Target, a GNAT family N-acetyltransferase from Weissella confusa: MAIQQIDTQLATDFIVNQLNTQQQTLFEVDHLPESTIAFADVTDDAVIGALVLKVFGNTAHISLLAVSSEYRGHGIGHNLVDAAIKTSKSLNLLHITVNTQDYQAPDFYQSFGFSIFGQLADTTFVGTTKYYLQMTL

Starting design, a 67-residue minibinder: MKRIYRGKNARIRVYRKGGKLIIEIKKGNKHPLKILFENKDATEEEIKKLVENLAEAFEIDLEEEEQ

The target's site is an exposed strand, Thr36 to Thr43, and a neighbouring helix bearing Ala83, Lys86, Thr87, Ser90 and Leu91. The binder lays its fourth strand along the former and its first helix against the latter. All structures and outcomes here are computed, not measured, and real binding may differ.

## Asn53 to Ser

Is predicted binding lower or higher after the binder's Asn53 changes to Ser? Neither; it is essentially the same. Asn53, on the helix, hydrogen-bonds with the target's Ser90. The shorter serine still touches and bonds with Ser90, though the backbone bonds go. The starting design stays.

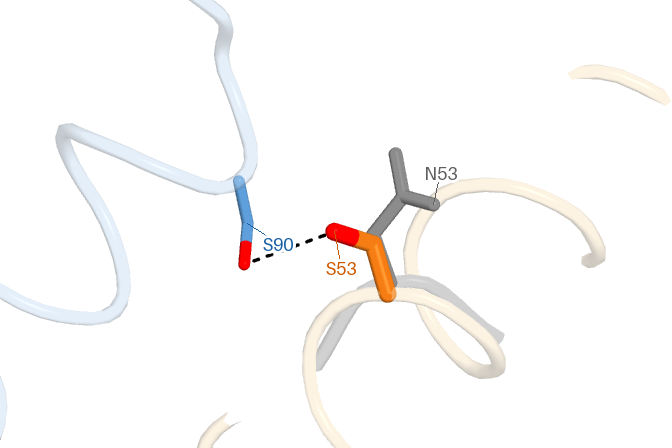
Asn53 to Ser beside the target's Ser90, with the old side chain gray, the new one orange and target residues blue. In every panel, a dashed line is a polar contact in that particular model; the discussion ignores those that don't recur across predictions.

## Leu54 to Val

Does changing Leu54 to Val retain, exceed or fall short of the starting design's predicted binding? It falls short. Leucine reaches from the binder's helix to the target's Thr87 and Ser90, while valine, probably too short, only grazes Ser90. A new contact between the binder's His31 and the target's Thr43 does not compensate.

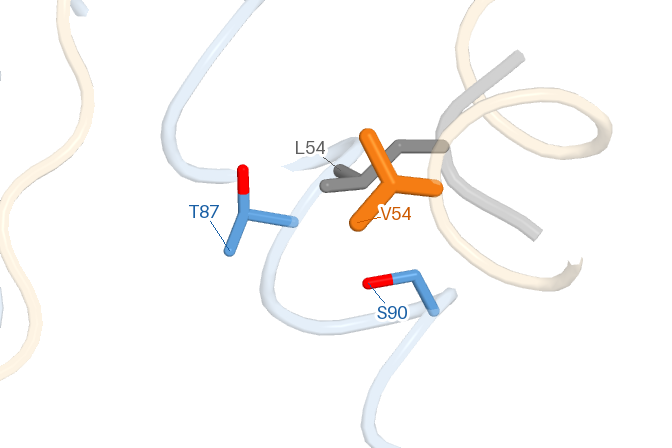
Leu54 to Val, with the target's Thr87 and Ser90.

## His31 to Tyr, Phe58 to Leu

How would modelled binding shift with His31 to Tyr and Phe58 to Leu? It would likely weaken sharply. His31, in a loop, hydrogen-bonds to the target's Asp41 and Thr43, and Phe58, on the helix, rests against its Ala83 and Lys86. The edited binder cannot be placed reliably, and either edit could be responsible.

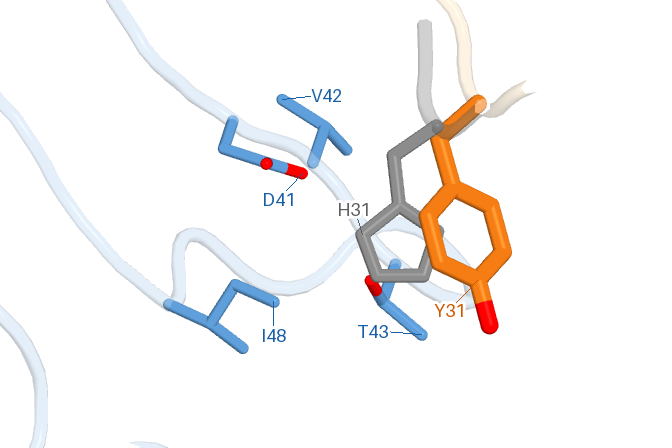
His31 to Tyr, with the target's Asp41, Val42, Thr43 and Ile48.

## Phe37 to Trp, Phe58 to Glu

Does pairing Phe37 to Trp with Phe58 to Glu help, hurt or leave predicted binding alone? It hurts greatly. Phe37, on the strand, meets the target's Ile37 and Thr87. Tryptophan may crowd that space, and glutamate puts charge where a ring covered the target's Ala83, but with no dependable bound structure these remain guesses.

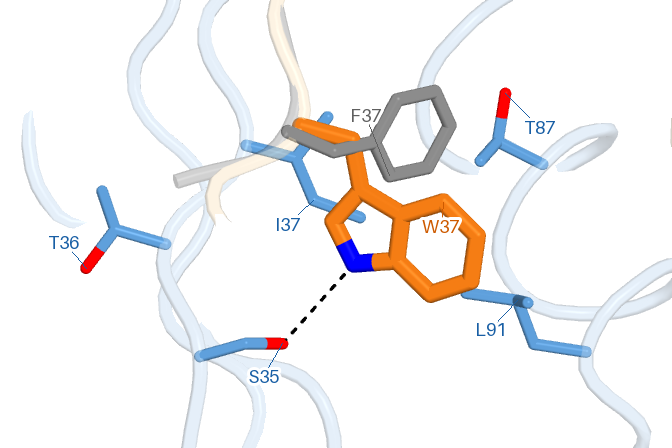
Phe37 to Trp, with the target's Ile37, Thr87 and Leu91.

## Leu36 to Val

Is Leu36 to Val expected to make the binder stick better? Yes, it improves predicted binding. Both residues make a backbone hydrogen bond with the target's Ala38, and the binder's Leu50 now reaches the target's Ser90. Valine's branched side chain favors strands, so it may steady the paired edge. This becomes the best design so far.

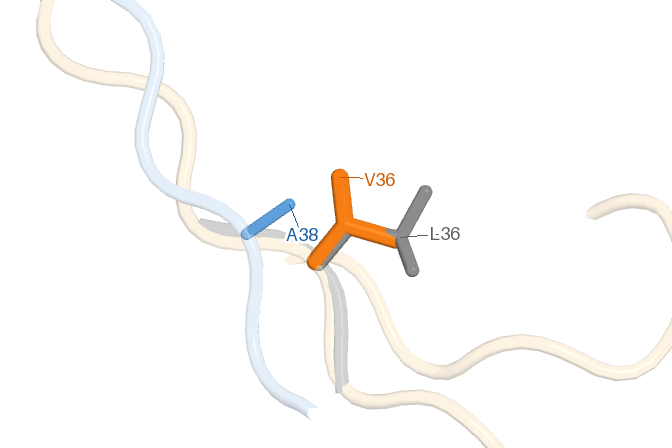
Leu36 to Val, with the target's Ala38.

## Leu33 to Trp, Phe37 to Leu

Is predicted binding lower or higher after Leu33 to Trp and Phe37 to Leu? Much lower. These strand residues meet the target's Ala83 and its Ile37 and Thr87, respectively, and the edited binder finds no convincing placement. Excess bulk at 33, a gap at 37, or both could be the cause.

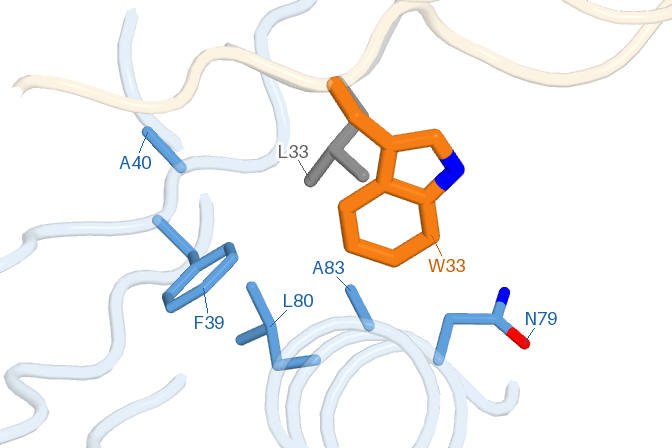
Leu33 to Trp, with the target's Phe39, Leu80 and Ala83.

## Pro32 to Asp

Does Pro32 to Asp retain, exceed or fall short of the predicted binding of the best design so far? It retains it. This strand position bonds to the target's Val42 through its backbone, which aspartate does too. The edit is not kept.

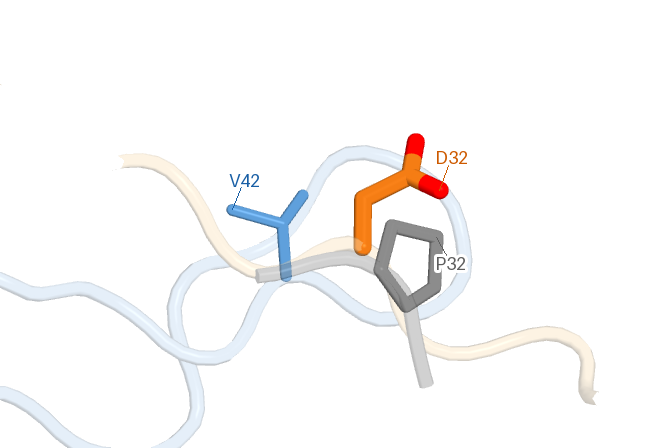
Pro32 to Asp, with the target's Val42.

## Glu38 to Lys, Ala57 to Leu

How would modelled binding shift with Glu38 to Lys and Ala57 to Leu? It would likely weaken. Loop residue 38 keeps its backbone bond and contact with the target's Thr36, and helix residue 57 still touches Lys86. The binder's Asn53 loses a backbone hydrogen bond to the target's Ser90, but Ser53 tolerated a similar loss, so the contacts explain little.

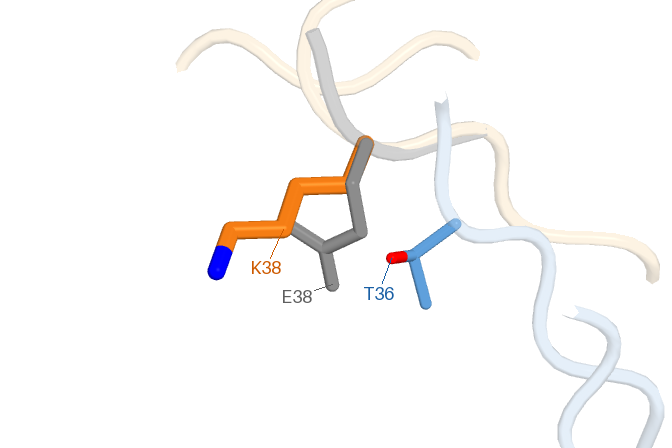
Glu38 to Lys, with the target's Thr36.

## Pro32 to Thr

Does Pro32 to Thr help, hurt or leave predicted binding alone? It helps. The backbone bond to the target's Val42 persists, while the binder's Lys30 gains contact with Thr43 and its Lys34 with Val42. Threonine, unlike proline or aspartate, favors strands and may seat this end more closely. It joins Val36 in the best design so far.

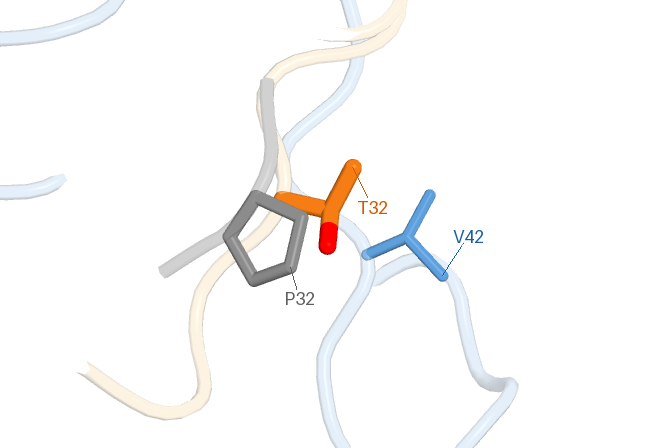
Pro32 to Thr, with the target's Val42.

## Thr32 to Pro, Asn39 to Asp

Are Thr32 to Pro and Asn39 to Asp expected to make the binder stick better? No, predicted binding worsens. The binder's Lys30 and Lys34 lose the contacts they just gained. Asn39, in a loop, touches the target's Ser35 and bonds to the Thr36 backbone, whereas aspartate only brushes Ser35. Undoing threonine probably explains at least part of the decline.

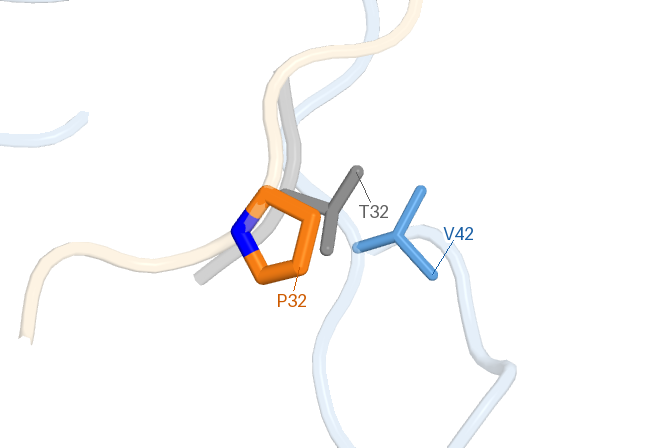
Thr32 to Pro, with the target's Val42.

## Asn39 to Gln, Asn53 to Leu

Is predicted binding lower or higher after Asn39 to Gln and Asn53 to Leu? It is about the same. Gln39 drops the hydrogen bond to the target's Thr36 and hardly meets Ser35, while Leu53 touches Ser90 without bonding to it. Both bonds appear dispensable, and neither edit is kept.

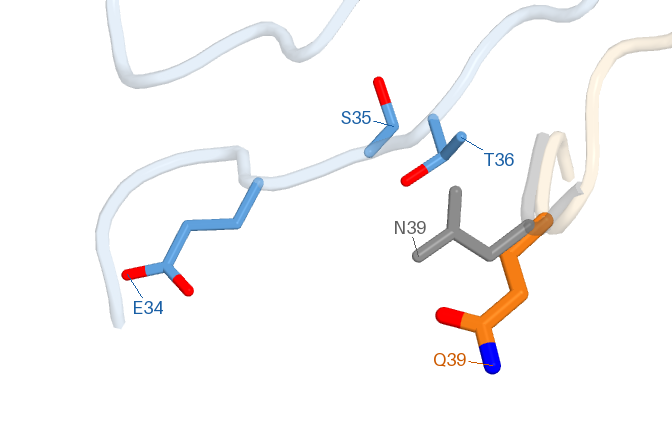
Asn39 to Gln, with the target's Glu34, Ser35 and Thr36.

## Ala57 to Gln

Does Ala57 to Gln retain, exceed or fall short of the predicted binding of the best design so far? It retains it. Glutamine touches the target's Lys89 as well as Lys86, and the binder's Leu54 gains a backbone hydrogen bond to Ser90. These extra contacts bring no clear benefit, so alanine stays.

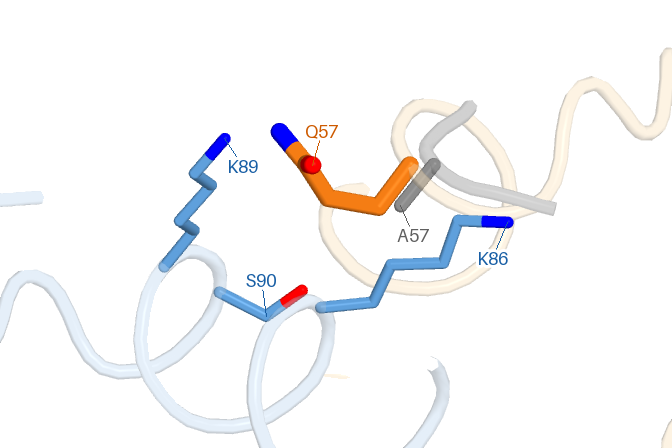
Ala57 to Gln, with the target's Lys86, Lys89 and Ser90.

## Leu54 to Arg

How would modelled binding shift with Leu54 to Arg? It would likely weaken greatly. Arginine trades close contact with the target's Thr87 and Ser90 for a hydrogen bond to Thr87. The binder's Leu33 also parts from the target's Phe39, Leu50 leaves Ser90, and Asn53 loses its bond there. A long, charged side chain seems to disrupt a space that leucine fills well.

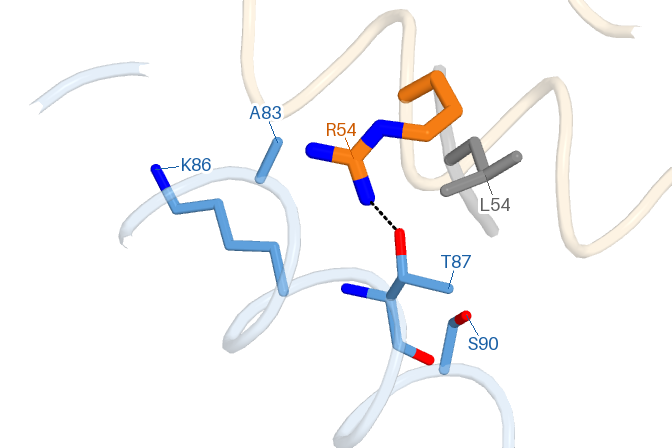
Leu54 to Arg, with the target's Ala83, Lys86, Thr87 and Ser90.

## Asn53 to Arg, Leu62 to Ile

Does pairing Asn53 to Arg with Leu62 to Ile help, hurt or leave predicted binding alone? It helps. Like asparagine, Arg53 touches the target's Ser90 and bonds to its backbone, while loop residue 62 has no lasting target contact before or after. The contacts neither explain the gain nor single out an edit. Both enter the best design so far.

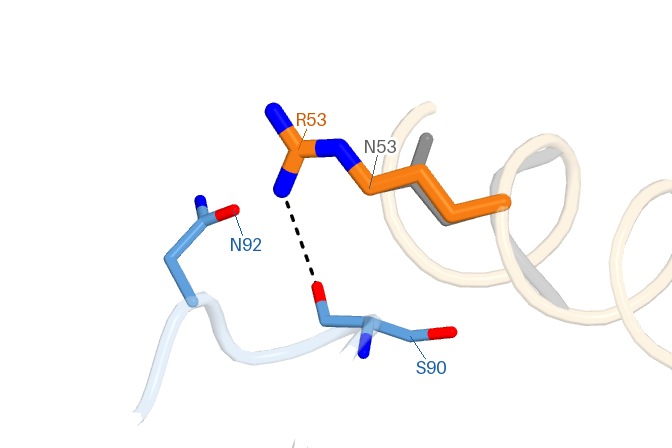
Asn53 to Arg, with the target's Ser90 and Asn92.

## Lys34 to His

Is Lys34 to His expected to make the binder stick better? No, predicted binding stays roughly where it was. Histidine preserves this strand position's backbone bond to the target's Ala40 and its contact with Val42, suggesting that lysine's charge matters little. Lysine stays.

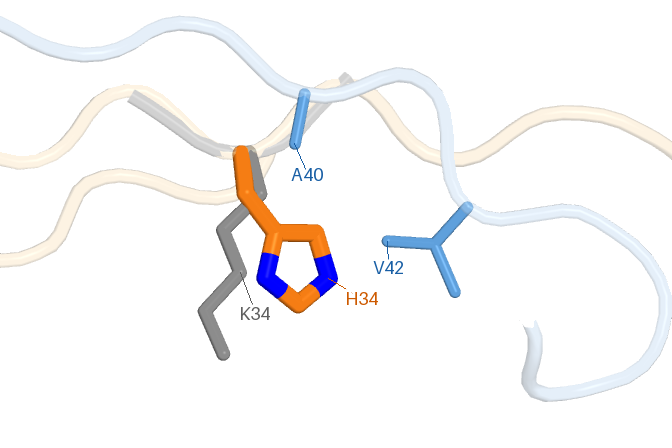
Lys34 to His, with the target's Ala40 and Val42.

## Phe37 to His, Leu50 to Lys

Is predicted binding lower or higher after Phe37 to His and Leu50 to Lys? Far lower. Phe37 now spans the target's Ile37, Thr87 and Leu91, but histidine keeps only Ile37. On the helix, Leu50 covers the target's Ser90 and Leu91, whereas lysine just skims Leu91, and the binder's Leu54 loses Ser90. Together, the polar replacements probably break up a hydrophobic cluster.

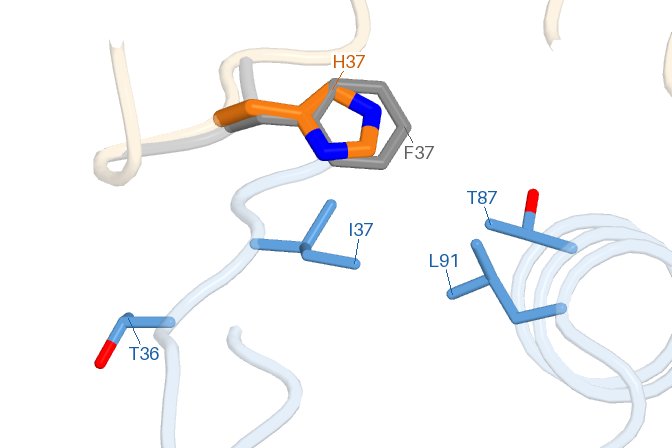
Phe37 to His, with the target's Ile37, Thr87 and Leu91.

## Thr32 to Ser, Phe37 to Tyr

Do Thr32 to Ser and Phe37 to Tyr retain, exceed or fall short of the predicted binding of the best design so far? They fall far short. Serine keeps the backbone bond to the target's Val42, and tyrosine keeps Ile37 and Leu91 but loses Thr87. The added hydroxyl may fit poorly, though losing threonine's branching could also contribute.

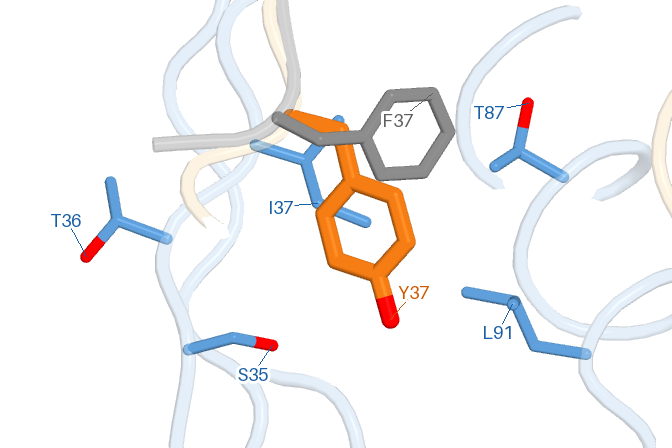
Phe37 to Tyr, with the target's Ile37, Thr87 and Leu91.

## What this target wants

The best design overall carries Pro32 to Thr, Leu36 to Val, Asn53 to Arg and Leu62 to Ile. It is predicted to bind far better than the start, with a confidently modelled interface.

Final sequence: MKRIYRGKNARIRVYRKGGKLIIEIKKGNKHTLKIVFENKDATEEEIKKLVERLAEAFEIDIEEEEQ

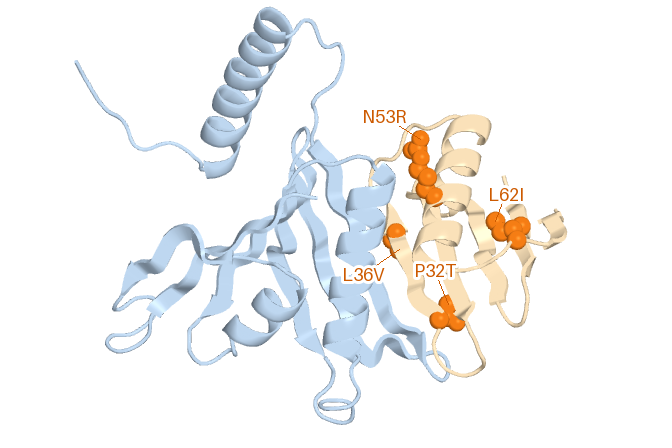
The final complex, with the target pale blue, the binder pale orange and side chains that differ from the start as orange spheres.

The predictions favor a binder strand whose residues 32, 34, 36 and 38 pair through their backbones with the target's Val42, Ala40, Ala38 and Thr36. Branched, strand-forming threonine and valine suit 32 and 36, while His31 supplies hydrogen bonds to the target's Asp41 and Thr43.

Beside that strand, they favor well-fitted hydrophobic side chains: Leu33 and Ile35 against the target's Phe39, Phe37 against Ile37, Thr87 and Leu91, and Leu50, Leu54 and Phe58 along the target's helix. Binder positions 34, 39, 53 and 57 allow some variety, with Arg53 favored in combination with Ile62.

The predictions argue against shortening or charging Leu54. Replacing Phe37 or Phe58 also looks risky: every design that does so fares far worse, although each carries a second edit.